Nanobody variants against a Bacillales ABC transporter

The target is an ABC transporter from Bacillales, or possibly one domain of it.

Target sequence: MIITDKKLIEIYDNWQEKLDADEWYFSNAFESISKDMSSESAFNYIPEVIYILLNLYEDYLIWETLYFLIDLYRIAETTEIHPTLDKNWSALREHIQKYEDSYSTPYQELKRFLRIKK

Starting nanobody, numbered sequentially along the chain: EVQLVESGGGLVQPGGSLRLSCAASGFLFELWYMSWVRQAPGKGLEWVATINFYGISRDYVDSVKGRFTISRDNAKKSLYLQMNSLRAEDTAVYYCAKLLNYRGQERSRGQGTLVTVSS

In silico complex, binder last:
């Protein structure tokens, strides 16, 4: 599956330099995507974030992006597991666990938020 | 529509105590980080305390640690701030805020309740 939103992809371009220049870089970047979303738009955006998570290979980026996924669920006002998340859960869990040993908090918060047992 | 209604403010002497309440409606309160912020006369907004959506993790600004306690009751859709050992510098309008995440991105704020600490 392909990530289609260029605004999301661009967040990760030269991210280290951007973060070094502004400690609030990720907060501001994710807010620029989410600030005007309706509940429906936030829920429908979830696949973009699932696909980017599967293509991130830095623990810090995964950590930041998992919190953004939880933000989308808050804006969506639901704990319904999106079909894309359900379909990709096993692959996503395996991917996250390779990188998140020191940053398991957002992974555990996601599972608690959505009541995922496995 | 989102509503956050603060109450419990008033005039109190130094060393006294107050308990602020915030009644929330129009959103799934139990999913959100909640926070108290305050604005002293002639000053900007200052973050006071944040509590996570399941009520275990609580953070405070250094100047209130040990004196203030944030709590929530998800069944009652209510947020609380217990303020003990009040000082003159705690005088402010206190606002309840709905936060998107642990970073403090505010999505809504109430109208505030005034706390005055004075002899």
């Amino acid at each position: 599956m392909i990530i289609t939103d260029k605004k999301l992809i661009e967040i990760y371009d030269n991210w280290q330099e951007k973060l070094d220049a502004d400690e609030w870089y990720f907060s501001n970047a994710f807010e620029s995507i989410s600030k005007d979303m309706s509940s429906e738009s936030a829920f429908n955006y979830i696949p973009e974030v699932i696909y980017i998570l599967l293509n991130l290979y830095e623990d810090y980026l995964i950590w930041e992006t998992l919190y953004f996924l939880i933000d989308l669920y808050r804006i969506a006002e639901t704990t319904e597991i999106h079909p894309t998340l359900d379909k990709n859960w096993s692959a996503l869990r395996e991917h996250i666990q390779k990188y998140e040993d020191s940053y398991s908090t957002p992974y555990q918060e996601l599972k608690r938020f959505l009541r995922i047992k496995k | 529509e989102v509503q956050l209604v603060e109450s419990g403010g008033g005039l109190v002497q130094p060393g006294g105590s107050l308990r602020l309440s915030c009644a929330a409606s129009g959103f799934l309160f139990e999913l959100w980080y909640m926070s108290w912020v305050r604005q002293a006369p002639g000053k900007g907004l200052e973050w006071v305390a944040t509590i996570n959506f399941y009520g275990i993790s609580r953070d405070y600004v250094d100047s209130v640690k040990g004196r203030f306690t944030i709590s929530r009751d998800n069944a009652k859709k209510s947020l609380y701030l217990q303020m003990n050992s009040l000082r003159a510098e705690d005088t402010a309008v206190y606002y309840c805020a709905k936060l998107l995440n642990y970073r403090g991105q505010e999505r809504s704020r109430g109208q505030g309740t005034l706390v005055t600490v004075s002899s």

All structures and binding effects described here are computed, and none has been measured.

Mutant 1. F53D, in the nanobody's CDR2, ranks far higher than the starting design. The phenylalanine lies against target residues E109 and F113, whereas aspartate forms salt bridges with target R74 and R112. Pairing with these arginines appears to outweigh the loss of the ring's packing and of a hydrogen bond from binder Y33 to target E109. The substitution is carried forward.

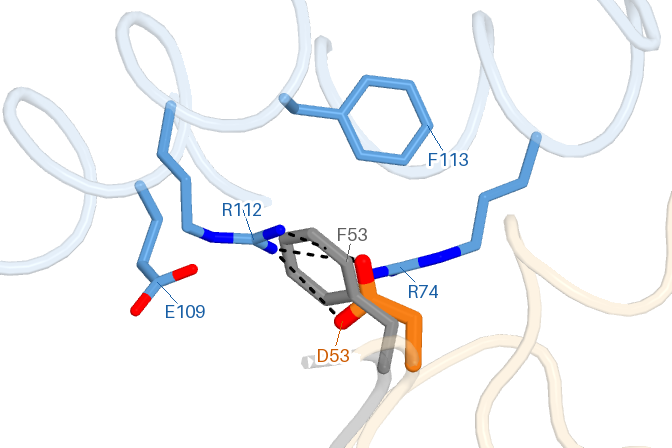
F53D, with the old side chain in gray, the new one in orange, and target R74, E109, R112 and F113 in blue. Only one of the repeated predictions is pictured each time, with dashes for its possible hydrogen bonds; the text follows the consensus of the predictions, so the two can differ.

Mutant 2. Y102V, in CDR3, scores below the best design so far. Tyrosine rests against target Y67, while the shorter, branched valine finds no lasting contact. The lost packing may contribute, though one replacement cannot show that the ring is required. Tyrosine stays.

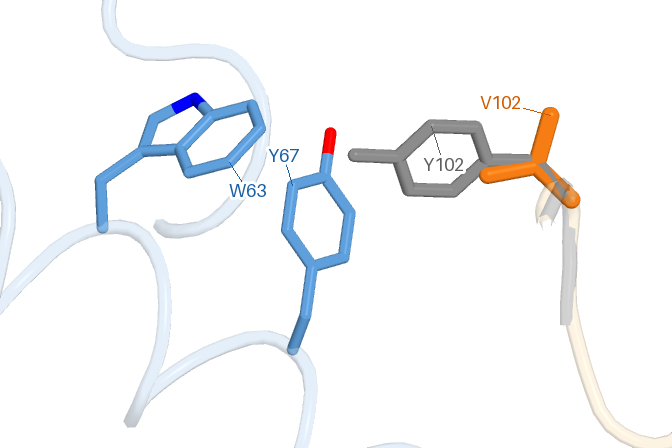
Y102V beside target W63 and Y67.

Mutant 3. R107G, also in CDR3, is strongly disfavored by the calculation and is dropped. Arginine forms a salt bridge with target E31, hydrogen-bonds to target S34 and lies against target I75. With glycine, the nanobody cannot be placed reliably on the target, plausibly because all of those side-chain contacts are gone and the loop is more flexible.

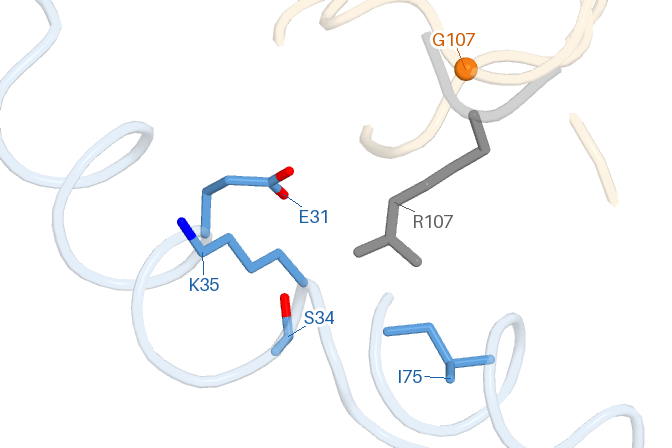
R107G overlaid on the earlier design's pose, with target E31, S34, K35 and I75.

Mutant 4. W32R, in CDR1, is predicted to weaken binding greatly. Tryptophan sits against target R74 and hydrogen-bonds to target E77. Arginine could in principle pair with that glutamate, but it would also put a positive charge beside R74. The mutant's modelled complex is too uncertain to confirm that repulsion, and tryptophan is retained.

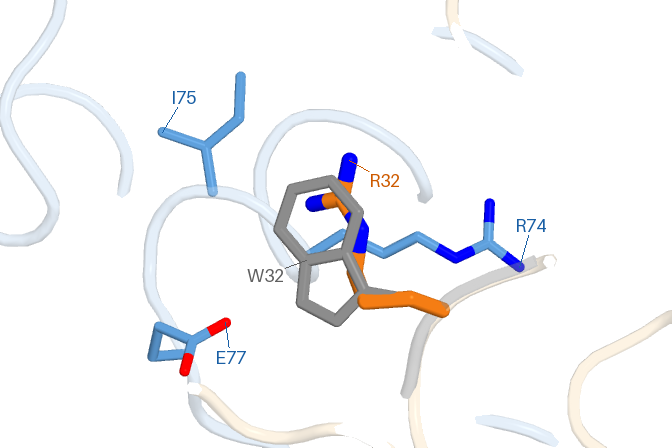
W32R superimposed on the earlier design's pose, near target R74, I75 and E77.

Mutant 5. L28R, in CDR1, ranks higher and becomes the best design so far. Like leucine, arginine touches target E77 and hydrogen-bonds to it through the binder's main chain. It also adds a hydrogen bond to the backbone of E77. Leucine's nonpolar side chain cannot make such a bond, which may explain the gain.

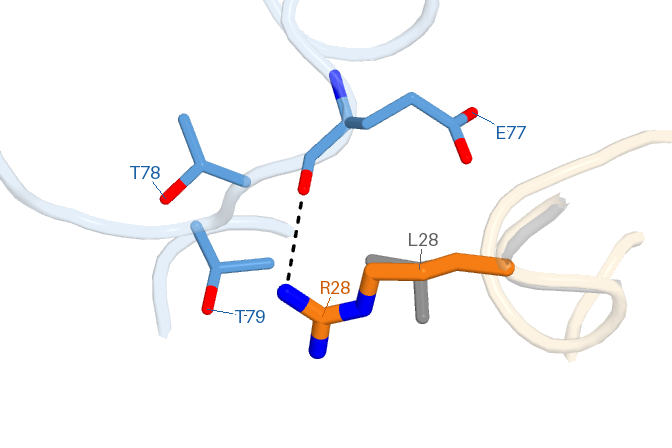
L28R next to target E77, T78 and T79.

Mutant 6. L31F/L100F, spanning CDR1 and CDR3, scores far below the best design so far. Binder L31 nestles against target E77, T78 and F113, and binder L100 against target D71 and I75. Both use their backbones to hydrogen-bond to target R74. The mutant has no dependable placement, perhaps because the rings are too bulky, but the effect cannot be assigned to either substitution. Neither is kept.

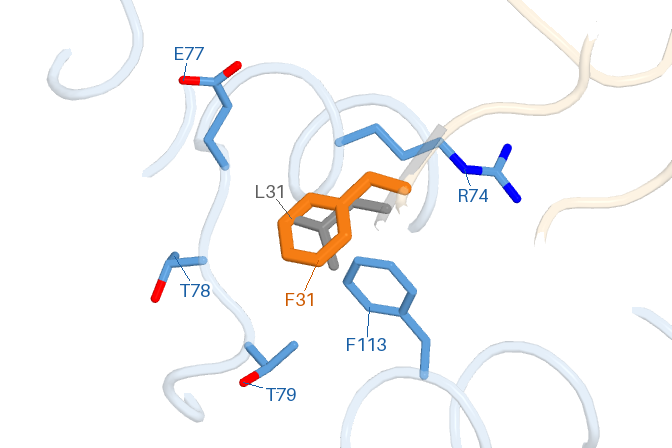
L31F among target R74, E77, T78, T79 and F113.

Mutant 7. D53I ranks far lower, so aspartate stays in CDR2. Isoleucine cannot form the salt bridges to target R74 and R112, and the calculation reaches no convincing complex. Together with the earlier comparison against phenylalanine, this suggests that the site prefers a negative charge to a hydrophobic group.

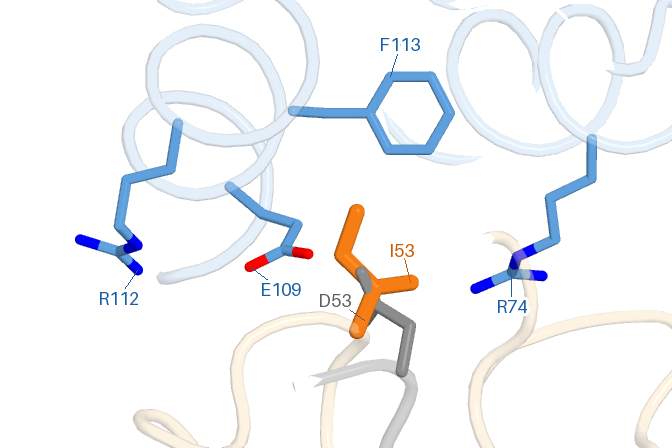
D53I with target R74, E109, R112 and F113.

Mutant 8. With R107Q, predicted binding weakens sharply. In the best design so far, this CDR3 arginine hydrogen-bonds to target S34 and leans on target I75; with glutamine, the binding geometry is uncertain. Since glutamine and glycine both fall short, arginine's reach or charge probably matters, and it remains in place.

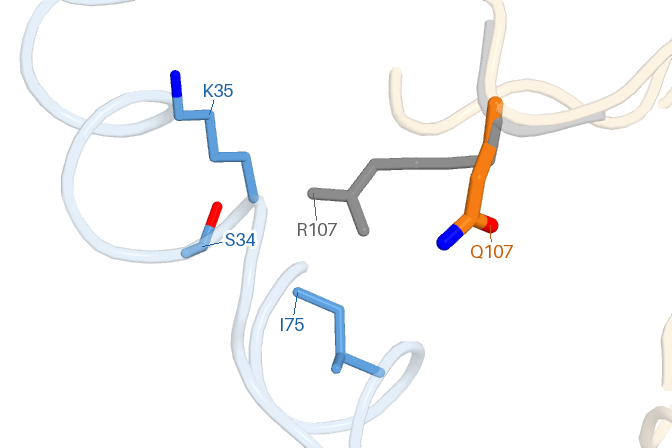
R107Q laid over the earlier design's pose, with target S34, K35 and I75.

Mutant 9. R28T is disfavored and set aside. Threonine keeps the main-chain hydrogen bond to target E77 and makes another through its side chain, but gives up arginine's packing and its bond to the target backbone. Binder D53 also ends up near the similarly charged target E109. Either change could account for the drop.

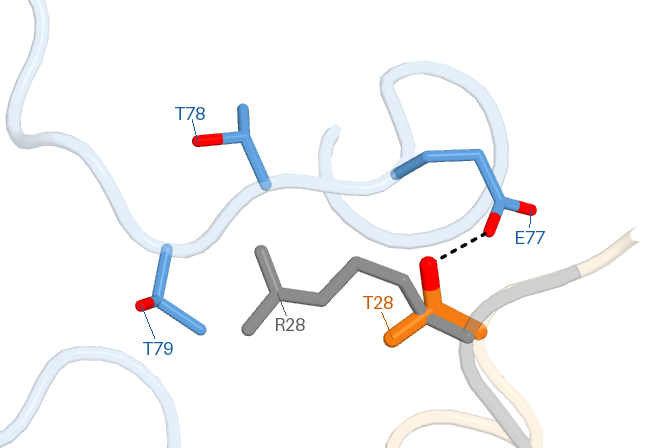
R28T alongside target E77, T78 and T79.

Mutant 10. Y102S scores about level with the best design so far, which stays unchanged. Serine loses the tyrosine's contact with target Y67 and makes no stable one of its own, so that packing seems dispensable. Valine loses the same contact yet ranks lower, a difference the contacts do not explain.

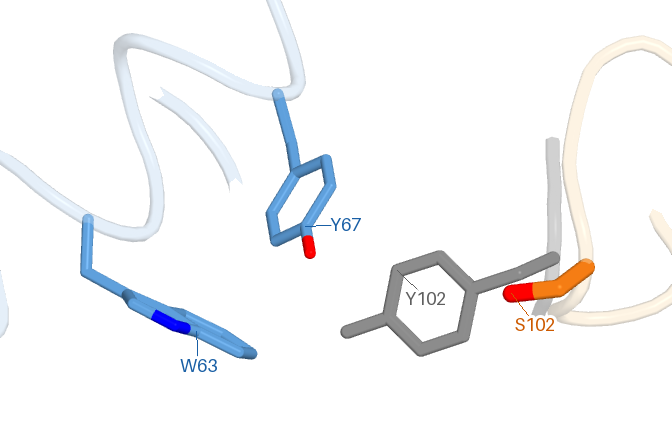
Y102S near target W63 and Y67.

Mutant 11. Y54F, in CDR2, ranks lower and is not adopted. Either ring lies against target R112, so removing the hydroxyl changes little locally. Elsewhere, binder Y33 regains its hydrogen bond to target E109, while binder D53 comes close to that same glutamate. Repulsion between the acids is a possible cause of the decline.

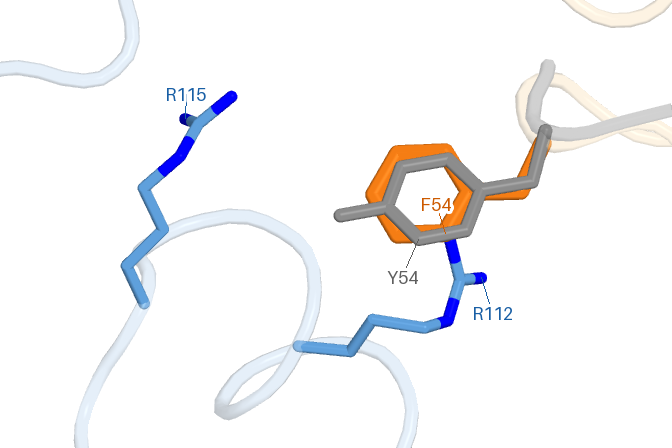
Y54F with target R112 and R115.

Mutant 12. Y102R leaves the ranking essentially unchanged. Where tyrosine touches only target Y67, arginine stretches along target W63 and Y67 and hydrogen-bonds to the latter. The added contacts bring no clear predicted benefit, and the design keeps tyrosine.

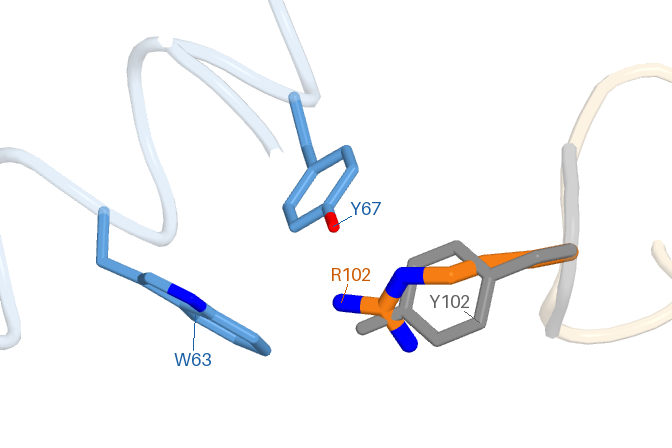
Y102R shown with target W63 and Y67.

Mutant 13. R28Y scores below the best design so far. Tyrosine preserves the packing and main-chain hydrogen bond with target E77 but lacks the bond to that residue's backbone, and binder D53 again approaches target E109. Leucine, threonine and tyrosine all miss this bond and all trail arginine, which supports a role for it. Arginine is retained.

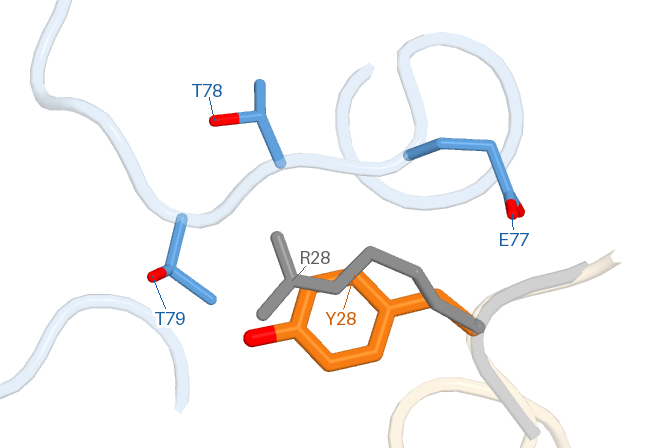
R28Y beside target E77, T78 and T79.

Mutant 14. N101D, in CDR3, is heavily disfavored. Asparagine touches and hydrogen-bonds to target D71. Aspartate has nearly the same shape, but trades the amide's hydrogen-bond donor for a negative charge that would face another acid. That mismatch likely explains why no reliable complex emerges, and asparagine stays.

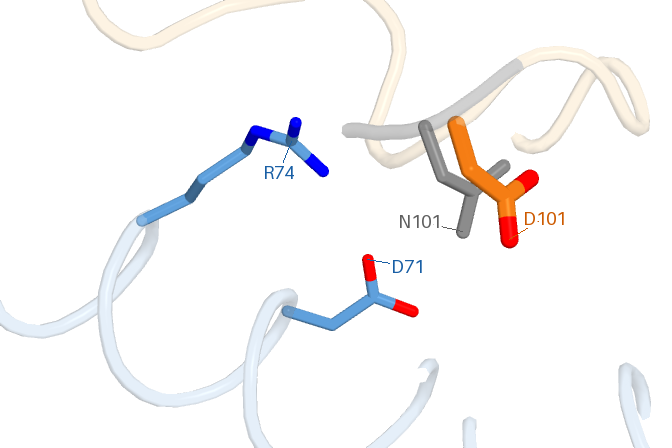
N101D with target D71 and R74.

Mutant 15. R28K/L100Y ranks far lower, and both substitutions are discarded. Lysine keeps the positive charge but may not reproduce arginine's hydrogen bonding at target E77. Tyrosine brings a large ring to where leucine fits against target D71 and I75. The mutant's position on the target is unresolved, and this pair alone cannot separate the effects.

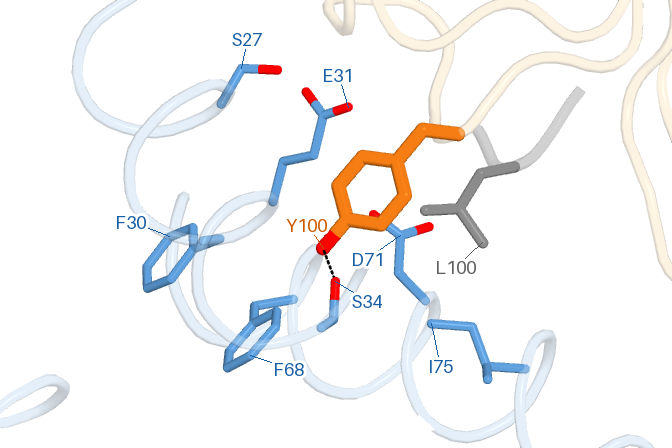
L100Y amid target S27, F30, E31, S34, F68, D71 and I75.

Mutant 16. For L31F/L100H, the calculation predicts much weaker binding. Rings again replace both leucines whose backbones hold target R74, and again there is no trustworthy model of the new contacts. Histidine at binder position 100 does not rescue the combination with F31, though either substitution could be responsible. The leucines remain.

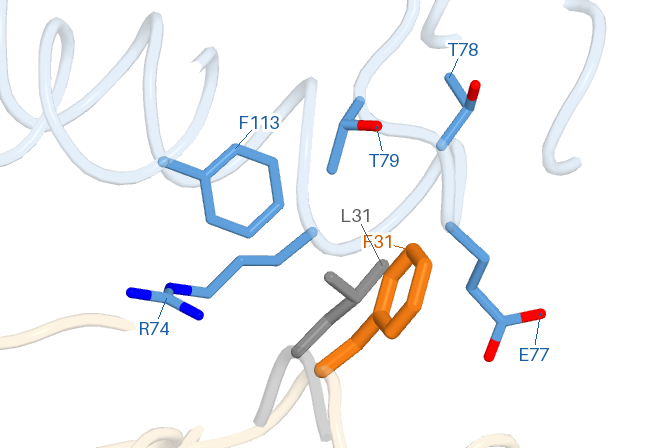
L31F, from the L31F/L100H pair, with target R74, E77, T78, T79 and F113.

Mutant 17. L100Y on its own scores far below the best design so far and is left behind. Leucine's fit against target D71 and I75 gives way to a poorly defined complex, suggesting that the site cannot accommodate the larger, more polar ring. This substitution is enough to produce a drop like that of mutant 15, so the effect of R28K remains unknown.

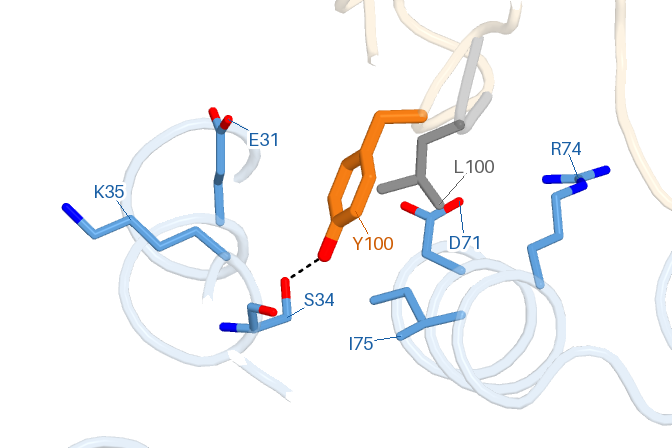
L100Y with target E31, S34, K35, D71, R74 and I75.

Mutant 18. Y33W/I56D, in CDR1 and CDR2, is favored by the calculation, and both substitutions are carried forward. Binder Y33 rests on target R74, whereas tryptophan only grazes it. Binder I56 has no persistent contact, but aspartate there forms a salt bridge with target R112. Meanwhile, binder D53 lets go of R112 while keeping R74, and binder Y54 gains a hydrogen bond to the backbone of target F113. Giving each target arginine its own acidic partner is a plausible benefit, but neither substitution is tested alone.

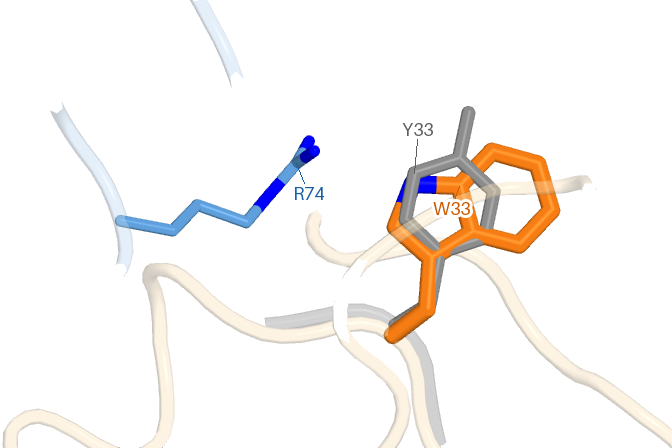
Y33W next to target R74.

Mutant 19. Y54E/N101H, in CDR2 and CDR3, ranks much lower and is not kept. Glutamate removes the tyrosine that lies on target R112 and bonds to the backbone of target F113. Histidine puts a bulkier ring in place of the amide that meets target D71. Either could disrupt the interface, and the modelled complex is too doubtful to tell which.

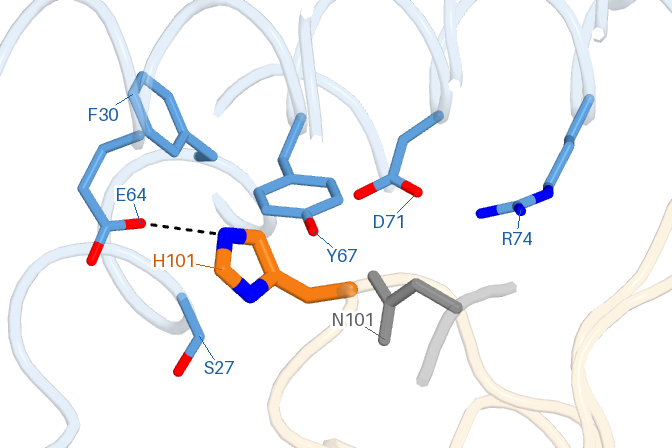
N101H among target S27, F30, E64, Y67, D71 and R74.

The best design overall is mutant 18, which carries L28R/Y33W/F53D/I56D. It ranks far higher than the starting nanobody, and its interface is predicted with confidence.

Final sequence: EVQLVESGGGLVQPGGSLRLSCAASGFRFELWWMSWVRQAPGKGLEWVATINDYGDSRDYVDSVKGRFTISRDNAKKSLYLQMNSLRAEDTAVYYCAKLLNYRGQERSRGQGTLVTVSS

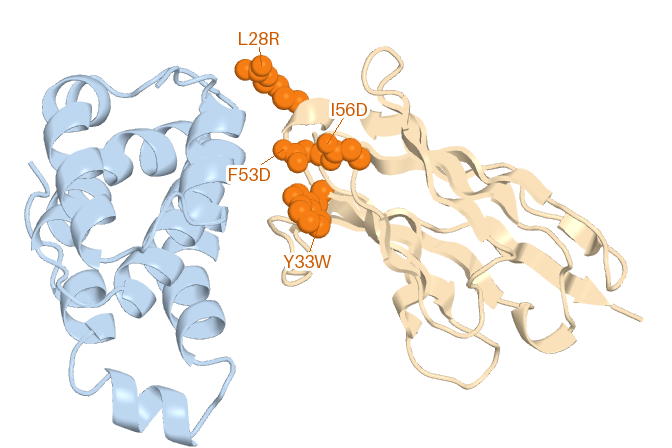
The final complex, with the target in pale blue, the nanobody in pale orange and the side chains that differ from the start as orange spheres.

Against this target, the predictions favor acidic CDR2 side chains facing target R74 and R112. Aspartate at binder position 53 has the clearest support, while D56 is favored in combination with W33. In CDR1, they favor arginine at 28, which reaches the backbone of target E77, and tryptophan at 32, which spans target R74 and E77. In CDR3, they favor leucine at 100 against target D71 and I75, a neutral amide at 101 beside D71, and arginine at 107 by target S34 and I75. Binder position 54 does better with tyrosine than phenylalanine. Leucine is the cautious choice at binder position 31, although it is only ever replaced alongside L100.

The calculations disfavor hydrophobic residues at binder position 53, arginine at 32, tyrosine at 100, rings at 31 and 100 together, an acid at 101, and glycine or glutamine at 107. Several lower-ranked mutants also bring binder D53 near target E109, so the placement of negative charge appears to matter. Binder position 102 is more forgiving: serine and arginine score about as well as tyrosine, though valine scores below it.